The target is the ferric uptake regulation protein from Thioalkalivibrio.

Target sequence: MTSTAHSHSPADIDQALADAERVCTRRGARLTEQRRRILEQILRTDGVIKAYDLIHALSSDDHSIKPPTVYRTLAFLLEQGLIHRIESLNGFVACSHPGERHESALMICDGCGQITEFHTPEPATQALEAQATAQGFAIDSRMVELHGHCADCRNA

Starting minibinder sequence: MPYEDPYPDLSPEEQEEVERLFREDLVEVARMIRNARSEGEEMAIVDAIIEIMRKANGGPDGYDRLPDAFYEEGERRAAQ

A model of the two together, with the target as the first chain:
């Protein structure tokens, strides 16, 4: 099982942006310079980023960004599968494996804010589907967000 | 059809379609942006934009057809 922390070196960010561009191209979309710039800021952020944080961070360098541009870009990035929505925190994180068909789960450390993404194991997915089916419930969407404490925070 | 800036190369039909979207949905999104006070409201703004893009012909290129000038005009109208 592959787990990936959402904090990147500069070389990892360059690779993630190249991967995102390939995903966009395969889907008939363009990772424009503005879309790339916003995705890069998300990749540079340790943990969750909020729309407000993006607006603030990107307006501090002589290139003022307008809120609608941020919101429009977040909508695009979500639709292309390049970022995940984090419902419990009302924010976003870059997808660690864009372009792969998989169910992702997020582990969120309530002590330090570190977010780790992993693929939901097939047996866990099947167990949830079986329980829903047994009650006549049709699952239209699923979000798996685990809140807890990482090894470092458990011992603090 | 060109969408580099709000109006200079749009056909009359394209301009009417953009103004139709502008008339109701963009003013409301501009109001939501101006009035947002919580992170949950920010998530609702993103959802509203996704809905506008579905109405405006879907597809990845649809997000490029609504330039910042239309959102800025919606903000001006929402501030009145």
């Amino acid at each position: 099982m592959t787990s990936t922390a959402h904090s990147h070196s500069p070389a990892d960010i360059d690779q993630a942006l190249a991967d995102a561009e390939r995903v966009c191209t395969r889907r008939g979309a363009r990772l424009t310079e503005q879309r790339r710039r916003i995705l890069e800021q998300i990749l540079r952020t340790d943990g969750v980023i909020k729309a407000y944080d993006l607006i603030h961070a990107l307006s501090s360098d002589d290139h003022s960004i307008k809120p609608p541009t941020v919101y429009r870009t977040l909508a695009f990035l979500l639709e292309q599968g390049l970022i995940h929505r984090i419902e419990s925190l009302n924010g976003f994180v870059a997808c660690s494996h864009p372009g792969e068909r998989h169910e992702s789960a997020l582990m969120i450390c309530d002590g330090c804010g570190q977010i780790t993404e992993f693929h939901t194991p097939e047996p866990a997915t099947q167990a949830l589907e079986a329980q829903a089916t047994a009650q006549g419930f049709a699952i239209d969407s699923r979000m798996v967000e685990l809140h807890g404490h990482c090894a470092d925070c458990r011992n603090a | 059809m060109p969408y580099e800036d709000p109006y200079p190369d749009l056909s009359p039909e394209e301009q009417e379609e953009v103004e139709r979207l502008f008339r109701e949905d963009l003013v409301e999104v501009a109001r939501m942006i101006r009035n947002a006070r919580s992170e949950g409201e920010e998530m609702a703004i993103v959802d509203a934009i996704i809905e506008i893009m579905r109405k405006a012909n879907g597809g990845p290129d649809g997000y490029d057809r609504l330039p910042d000038a239309f959102y800025e005009e919606g903000e001006r109208r929402a501030a009145q």

All the structures and effects on binding described here come from computation, and none was measured in the lab.

The first mutant was D64->Y, in the binder's third helix, where the aspartate formed salt bridges with the target's R30 and R35. The binder ended up with worse predicted binding than the template, meaning the best design so far, here the starting one. The mutant could not be placed reliably on the target. A bulky, neutral ring was probably a poor substitute for a negative charge beside two arginines.

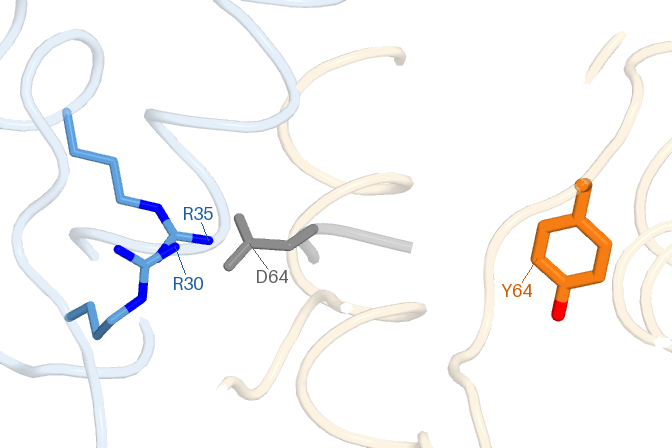
D64->Y laid onto the template's pose near the target's R30 and R35, with the old side chain gray, the new one orange and target residues blue. These views use one predicted model apiece and draw its polar contacts as dashes; the text goes by what most predictions agree on, which may be fewer bonds.

D64->N replaced the same salt-bridging aspartate with an amide of nearly identical size. The computed call was weakened binding, again with no trustworthy pose. Since asparagine keeps the shape and can still hydrogen bond, the two mutants together suggested that the charge was what mattered.

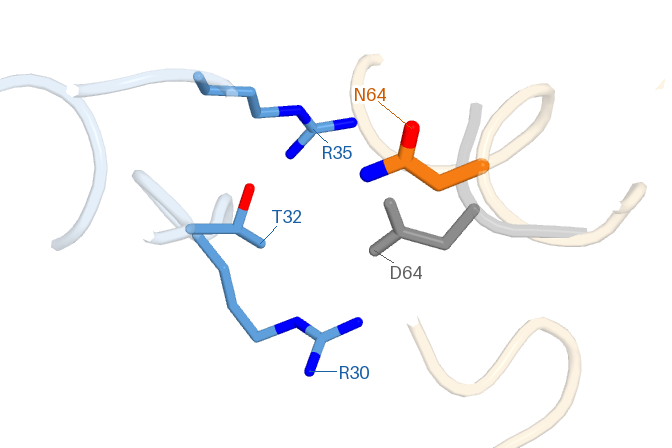
D64->N with the target's R30, T32 and R35.

E42->D/M43->N changed neighbors in the second helix. E42 had rested against the target's A51, Y52 and Y71 and hydrogen bonded to the backbone of Y52, while M43 lay against R85, N90 and F92. The takeaway was that predicted binding deteriorated sharply. No clear pose emerged. Shorter side chains may have fallen short of both patches, though the two effects could not be separated.

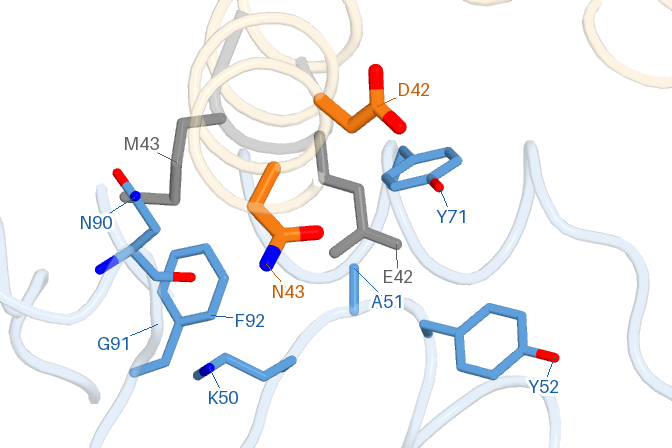
E42->D/M43->N laid onto the template's pose, with target residues including A51, Y52, Y71 and F92.

In I33->Q/E39->Q/P67->A, the binder's I33 had touched the target's P68 and Y71, E39 had a salt bridge to K50 and a contact with N90, and P67 only grazed R72. This mutant probably bound about as strongly as the template, going by the prediction, and was not kept. Q33 retained the isoleucine's partners, Q39 hydrogen bonded to K50, and A67 settled against R72. The pose shifted, gaining some contacts and losing others, which may have evened out.

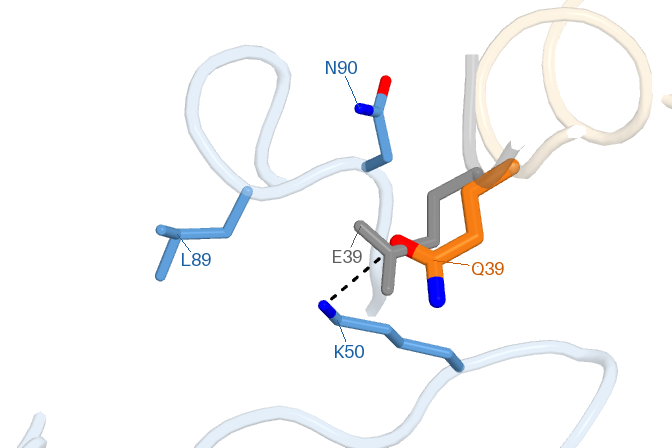
E39->Q with the target's K50, L89 and N90.

M43->F/M53->R replaced two methionines in the second helix, the first lying on the target's R85, N90 and F92, the second without a steady partner. The mutant was expected to bind more tightly, and it became the template. F43 kept the old contacts and added E87 and G91, while R53 formed a salt bridge with the target's E79. A broad ring plausibly covered this strand surface better, but the new charge pair could also have driven the gain.

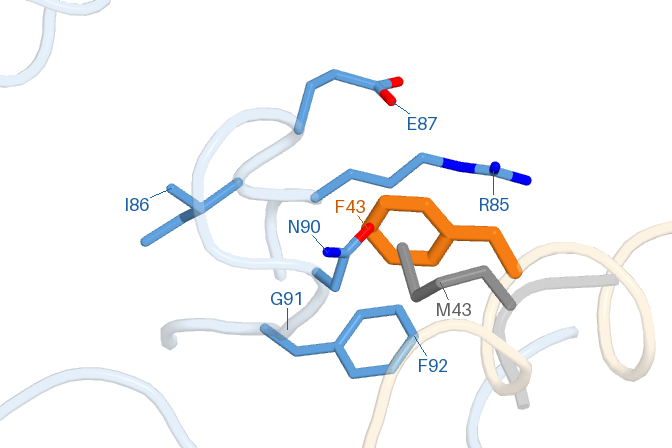
M43->F with the target's R85, I86, E87, N90, G91 and F92.

G62->D put a side chain on a third-helix glycine that had no regular contact with the target. Carrying it, the modelled complex appeared far less stable, and its arrangement was uncertain. Lost contacts could not explain this. The aspartate may have been repelled by the target's nearby E79, or the binder's fold may have needed glycine there.

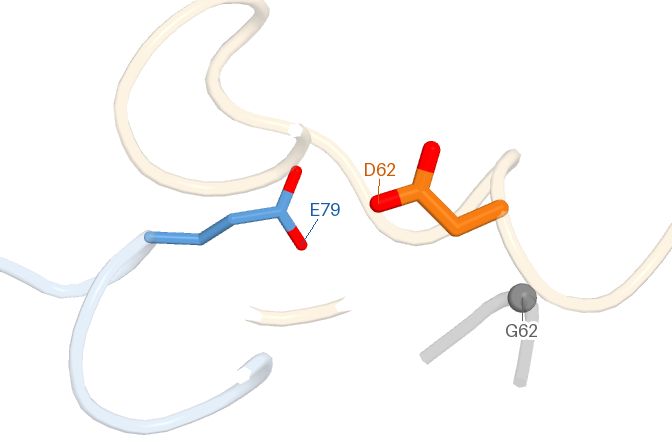
G62->D laid onto the template's pose near the target's E79.

Next came I33->Q/E42->G/D64->S. In the current template, I33 touched the target's P67, P68 and Y71, E42 touched A51 and Y71, and D64 paired with R35. The binder ended up binding worse in the prediction, without a dependable pose. Q33 had been tolerated in an earlier combination, so suspicion fell more on the missing side chain at 42 and the missing charge at 64.

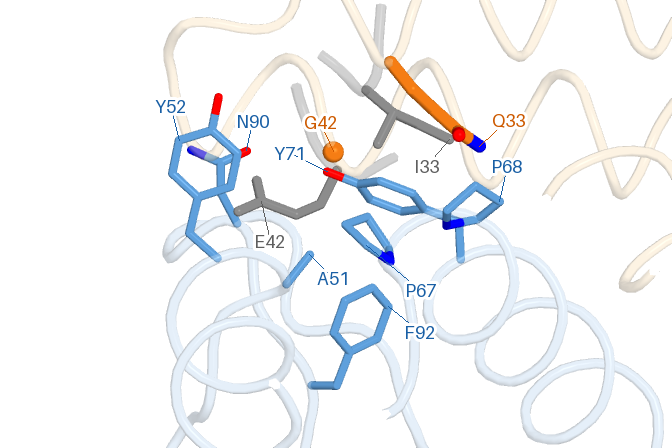
E42->G and I33->Q with target residues including A51, Y52, P68 and Y71.

S38->D/V46->I/Y71->W altered a loop serine with no lasting contact, a second-helix valine on the target's A75, and the binder's own Y71, which leaned on the target's R72. The computed call was greatly weakened binding. With three edits and no reliable structure, the cause stayed open: either the new loop charge or the added bulk could have been responsible.

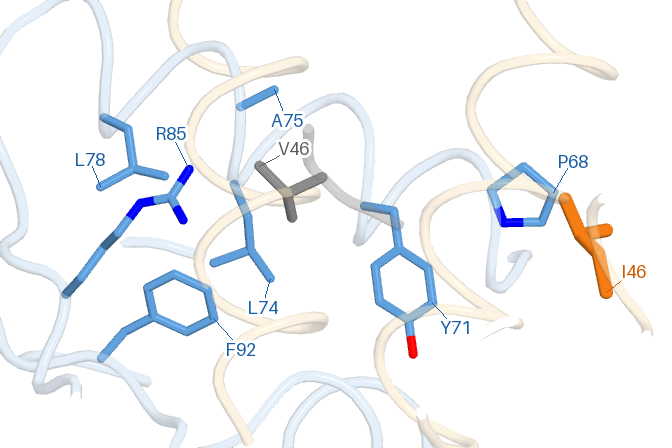
V46->I laid onto the template's pose, with target residues including L74, A75 and F92.

E42->A/F43->G/D61->N trimmed the side chain lying on the target's A51 and Y71, removed the ring spanning R85 to F92, and neutralized an aspartate that touched A29 and paired with R35. The takeaway was a steep fall in predicted binding. The binder found no settled position, probably because it had given up so much packing along with a salt bridge.

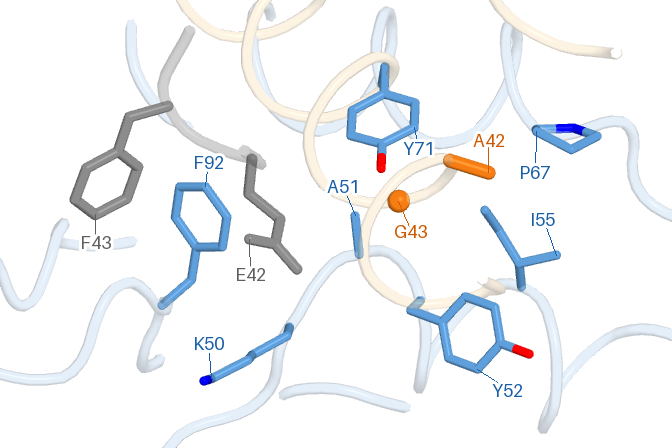
F43->G and E42->A laid onto the template's pose, with target residues including A51, Y52, Y71 and F92.

In E39->G/D61->Y/Y71->E, the binder's E39 had been paired with the target's K50, D61 with R35, and Y71 had rested on R72. This mutant probably bound far less strongly, according to the prediction, and its placement was unresolved. Losing two salt bridges and an aromatic contact at once was a plausible cause. Position 39 had earlier gone neutral with little net effect, so that charge alone seemed an unlikely explanation.

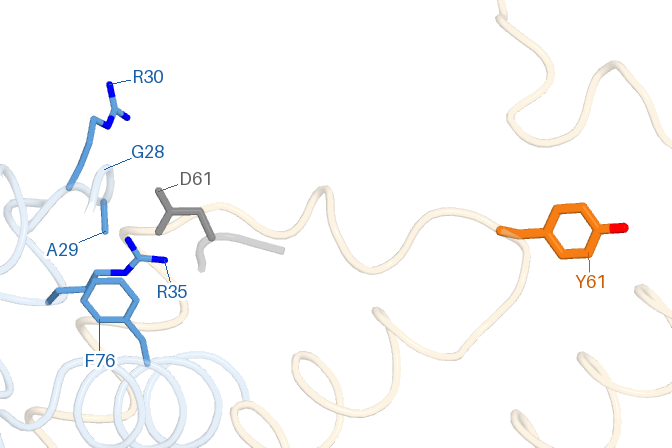
D61->Y laid onto the template's pose, with target residues including A29, R30 and R35.

E41->N/F43->Q/Y71->W changed a loop glutamate without a steady partner, the phenylalanine on the target's strands, and the tyrosine against the target's R72. The mutant was expected to bind much less tightly than the template. There was no credible pose to inspect, but the result fit the earlier pattern: polar or tiny residues at binder position 43 had each accompanied a large drop.

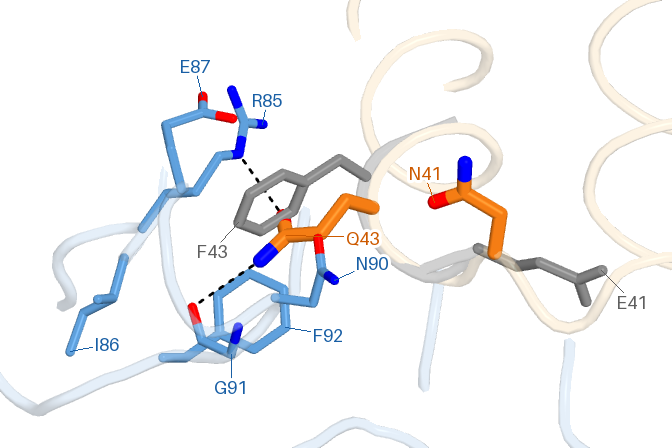
F43->Q and E41->N with target residues including R85, E87, N90 and F92.

S38->D/D64->S/A78->L combined edits at two binder positions lacking regular target contacts, 38 and 78, with removal of the aspartate paired with the target's R35. Carrying these, the predicted complex appeared far less stable and had no well-defined geometry. Losing the charge at 64 probably contributed. D38 had now appeared in two large drops, although never alone.

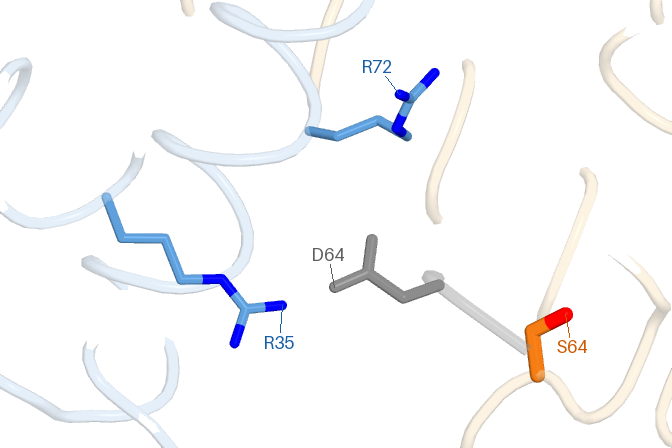
D64->S laid onto the template's pose near the target's R35 and R72.

E42->D/I45->L/D47->T fell entirely within the second helix. E42 had touched the target's A51 and Y71, I45 also touched Y71, and D47 formed a salt bridge with R85. The binder ended up with much worse predicted binding and could not be docked convincingly. Even conservative swaps may have spoiled the fit around the target's tyrosine, and threonine could not supply a charge for R85.

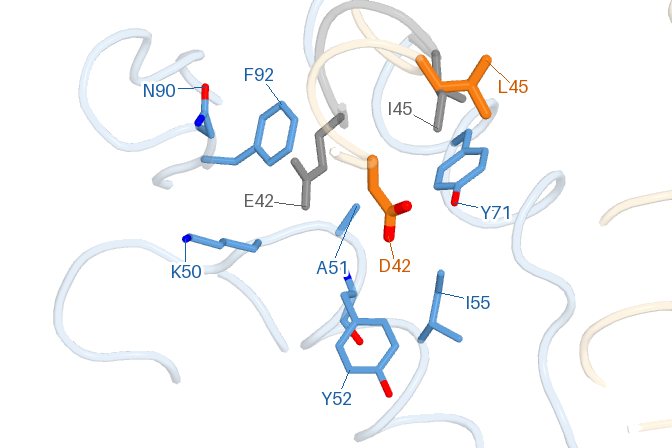
E42->D and I45->L with target residues including A51, Y52 and Y71.

G58->L replaced a loop glycine that made no consistent contact with the target. The computed call was improved binding, and the mutant became the template. L58 made no steady contact either, but the binder's R54 gained a salt bridge with the target's E79. The effect seemed indirect, perhaps a change in the loop that repositioned the end of the second helix.

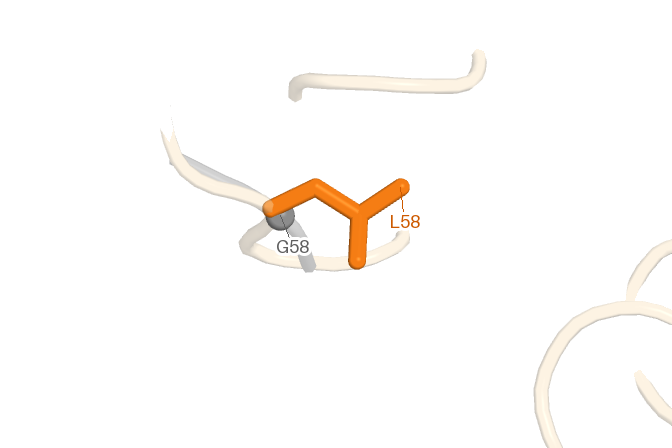
G58->L, with no target residue close enough to be drawn.

In R37->D/P67->Q/Y71->W, the binder's R37 had just brushed the target's Y52, its P67 had no stable partner, and its Y71 now lay on the target's P68. The takeaway was that predicted binding improved, so all three edits were carried forward. D37 still only brushed Y52, Q67 reached P68, and W71 covered the target's P67 and P68. The binder's Y3 picked up R26 and R27, while the R54 bridge and some E42 contacts disappeared.

Extra packing on the target's prolines may have helped. Because W71 had also been in two much weaker mutants, its value either depended on context or had been masked by the other edits.

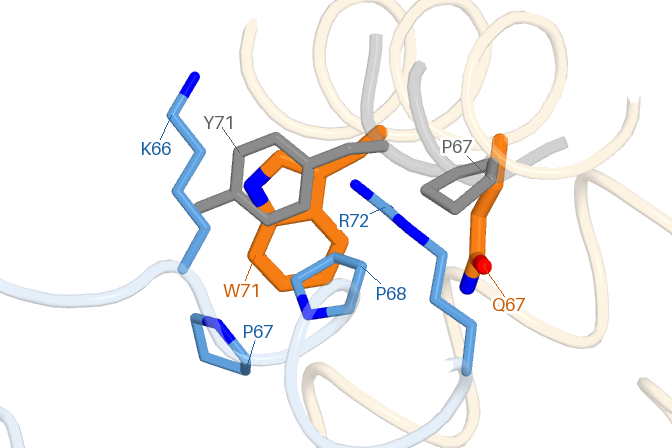
Y71->W and P67->Q with the target's K66, P67, P68 and R72.

D5->S/S38->E/D68->N changed an aspartate skimming the target's G28, a serine now resting on Y52, and a third-helix aspartate salt-bridged to R72. By the prediction, this mutant probably bound less strongly. S5 had no steady contact, and the binder's Y3 lost R26. E38 kept Y52 and added a hydrogen bond through its backbone to K50, while N68 held R72 with only a hydrogen bond. Giving up that charge pair may have cost more than the loop gained.

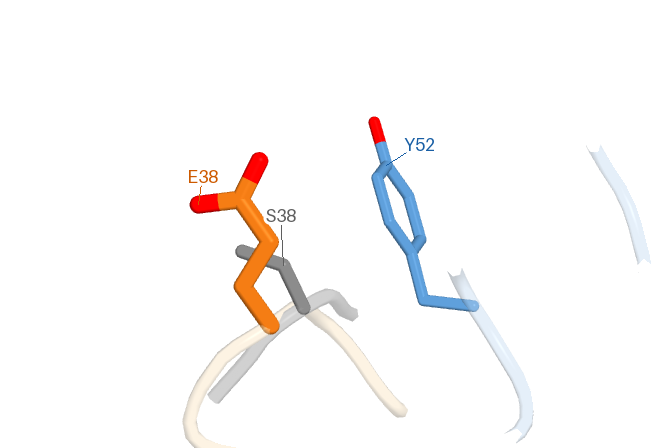
S38->E with the target's Y52.

D9->K/V46->I/W71->F changed a loop aspartate with no steady contact, the valine on the target's A75, and the tryptophan on the target's P67 and P68. The mutant was expected to bind more tightly, and it became the template. K9 found no partner, I46 reached L74 and F92 as well as A75, and F71 kept P68. The binder's E42 regained its hydrogen bond to the backbone of Y52, and Q67 made one to the backbone of P68.

Isoleucine plausibly filled the hydrophobic patch more fully. Still, it had been part of a large drop alongside D38 and W71, so it could not take the credit alone.

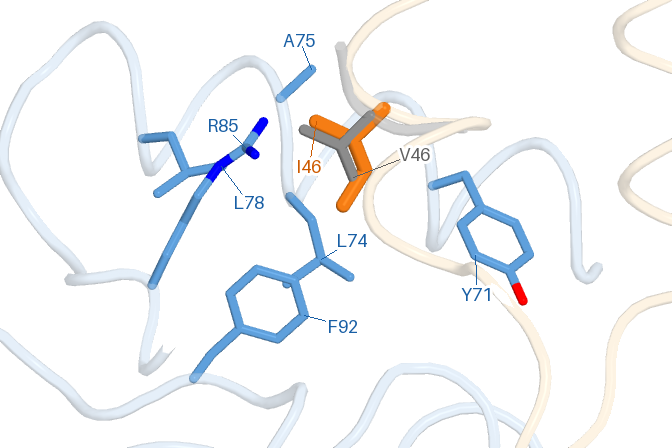
V46->I with target residues including L74, A75 and F92.

That last mutant was the best overall, with a confidently modelled interface and far better predicted binding than the start. It carried D9->K/R37->D/M43->F/V46->I/M53->R/G58->L/P67->Q/Y71->F.

Final sequence: MPYEDPYPKLSPEEQEEVERLFREDLVEVARMIRNADSEGEEFAIIDAIIEIRRKANLGPDGYDRLQDAFFEEGERRAAQ

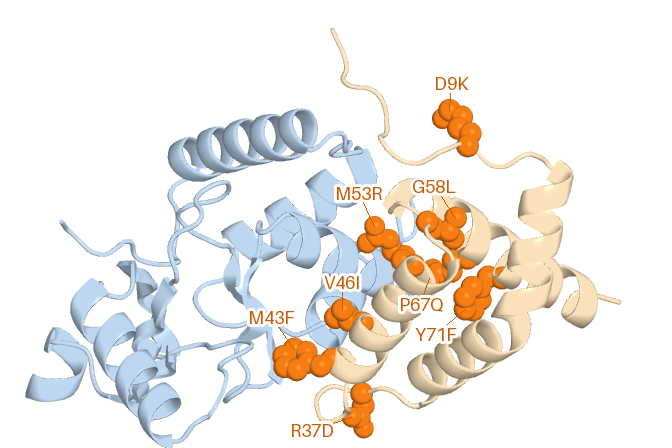
The final complex, with the target pale blue, the binder pale orange and side chains that differ from the start as orange spheres.

For this target, the predictions favored a hydrophobic center on the binder's second helix: a large nonpolar residue at 43, with phenylalanine in the best designs, over the target's strands around F92, and isoleucines at 45, 46, 49 and 50 against the target's Y71, L74 and A75. They also favored glutamate at 42, reaching the backbone of the target's A51 and Y52, and an aromatic ring at 71 with glutamine at 67 against the target's P68.

Around that center they favored complementary charges. Binder aspartates at 61, 64 and 68 faced the target's R30, R35 and R72, D47 faced R85, and R53 faced E79. Leucine at 58 seemed to help from outside the interface.

The clearest things to avoid, on the evidence of single edits, were removing the charge at 64 and putting aspartate at 62. The predictions also went against shortening 42, making 43 small or polar, placing an acid at 38, and neutralizing 47, 61 or 68, though those edits were only ever tried in combination.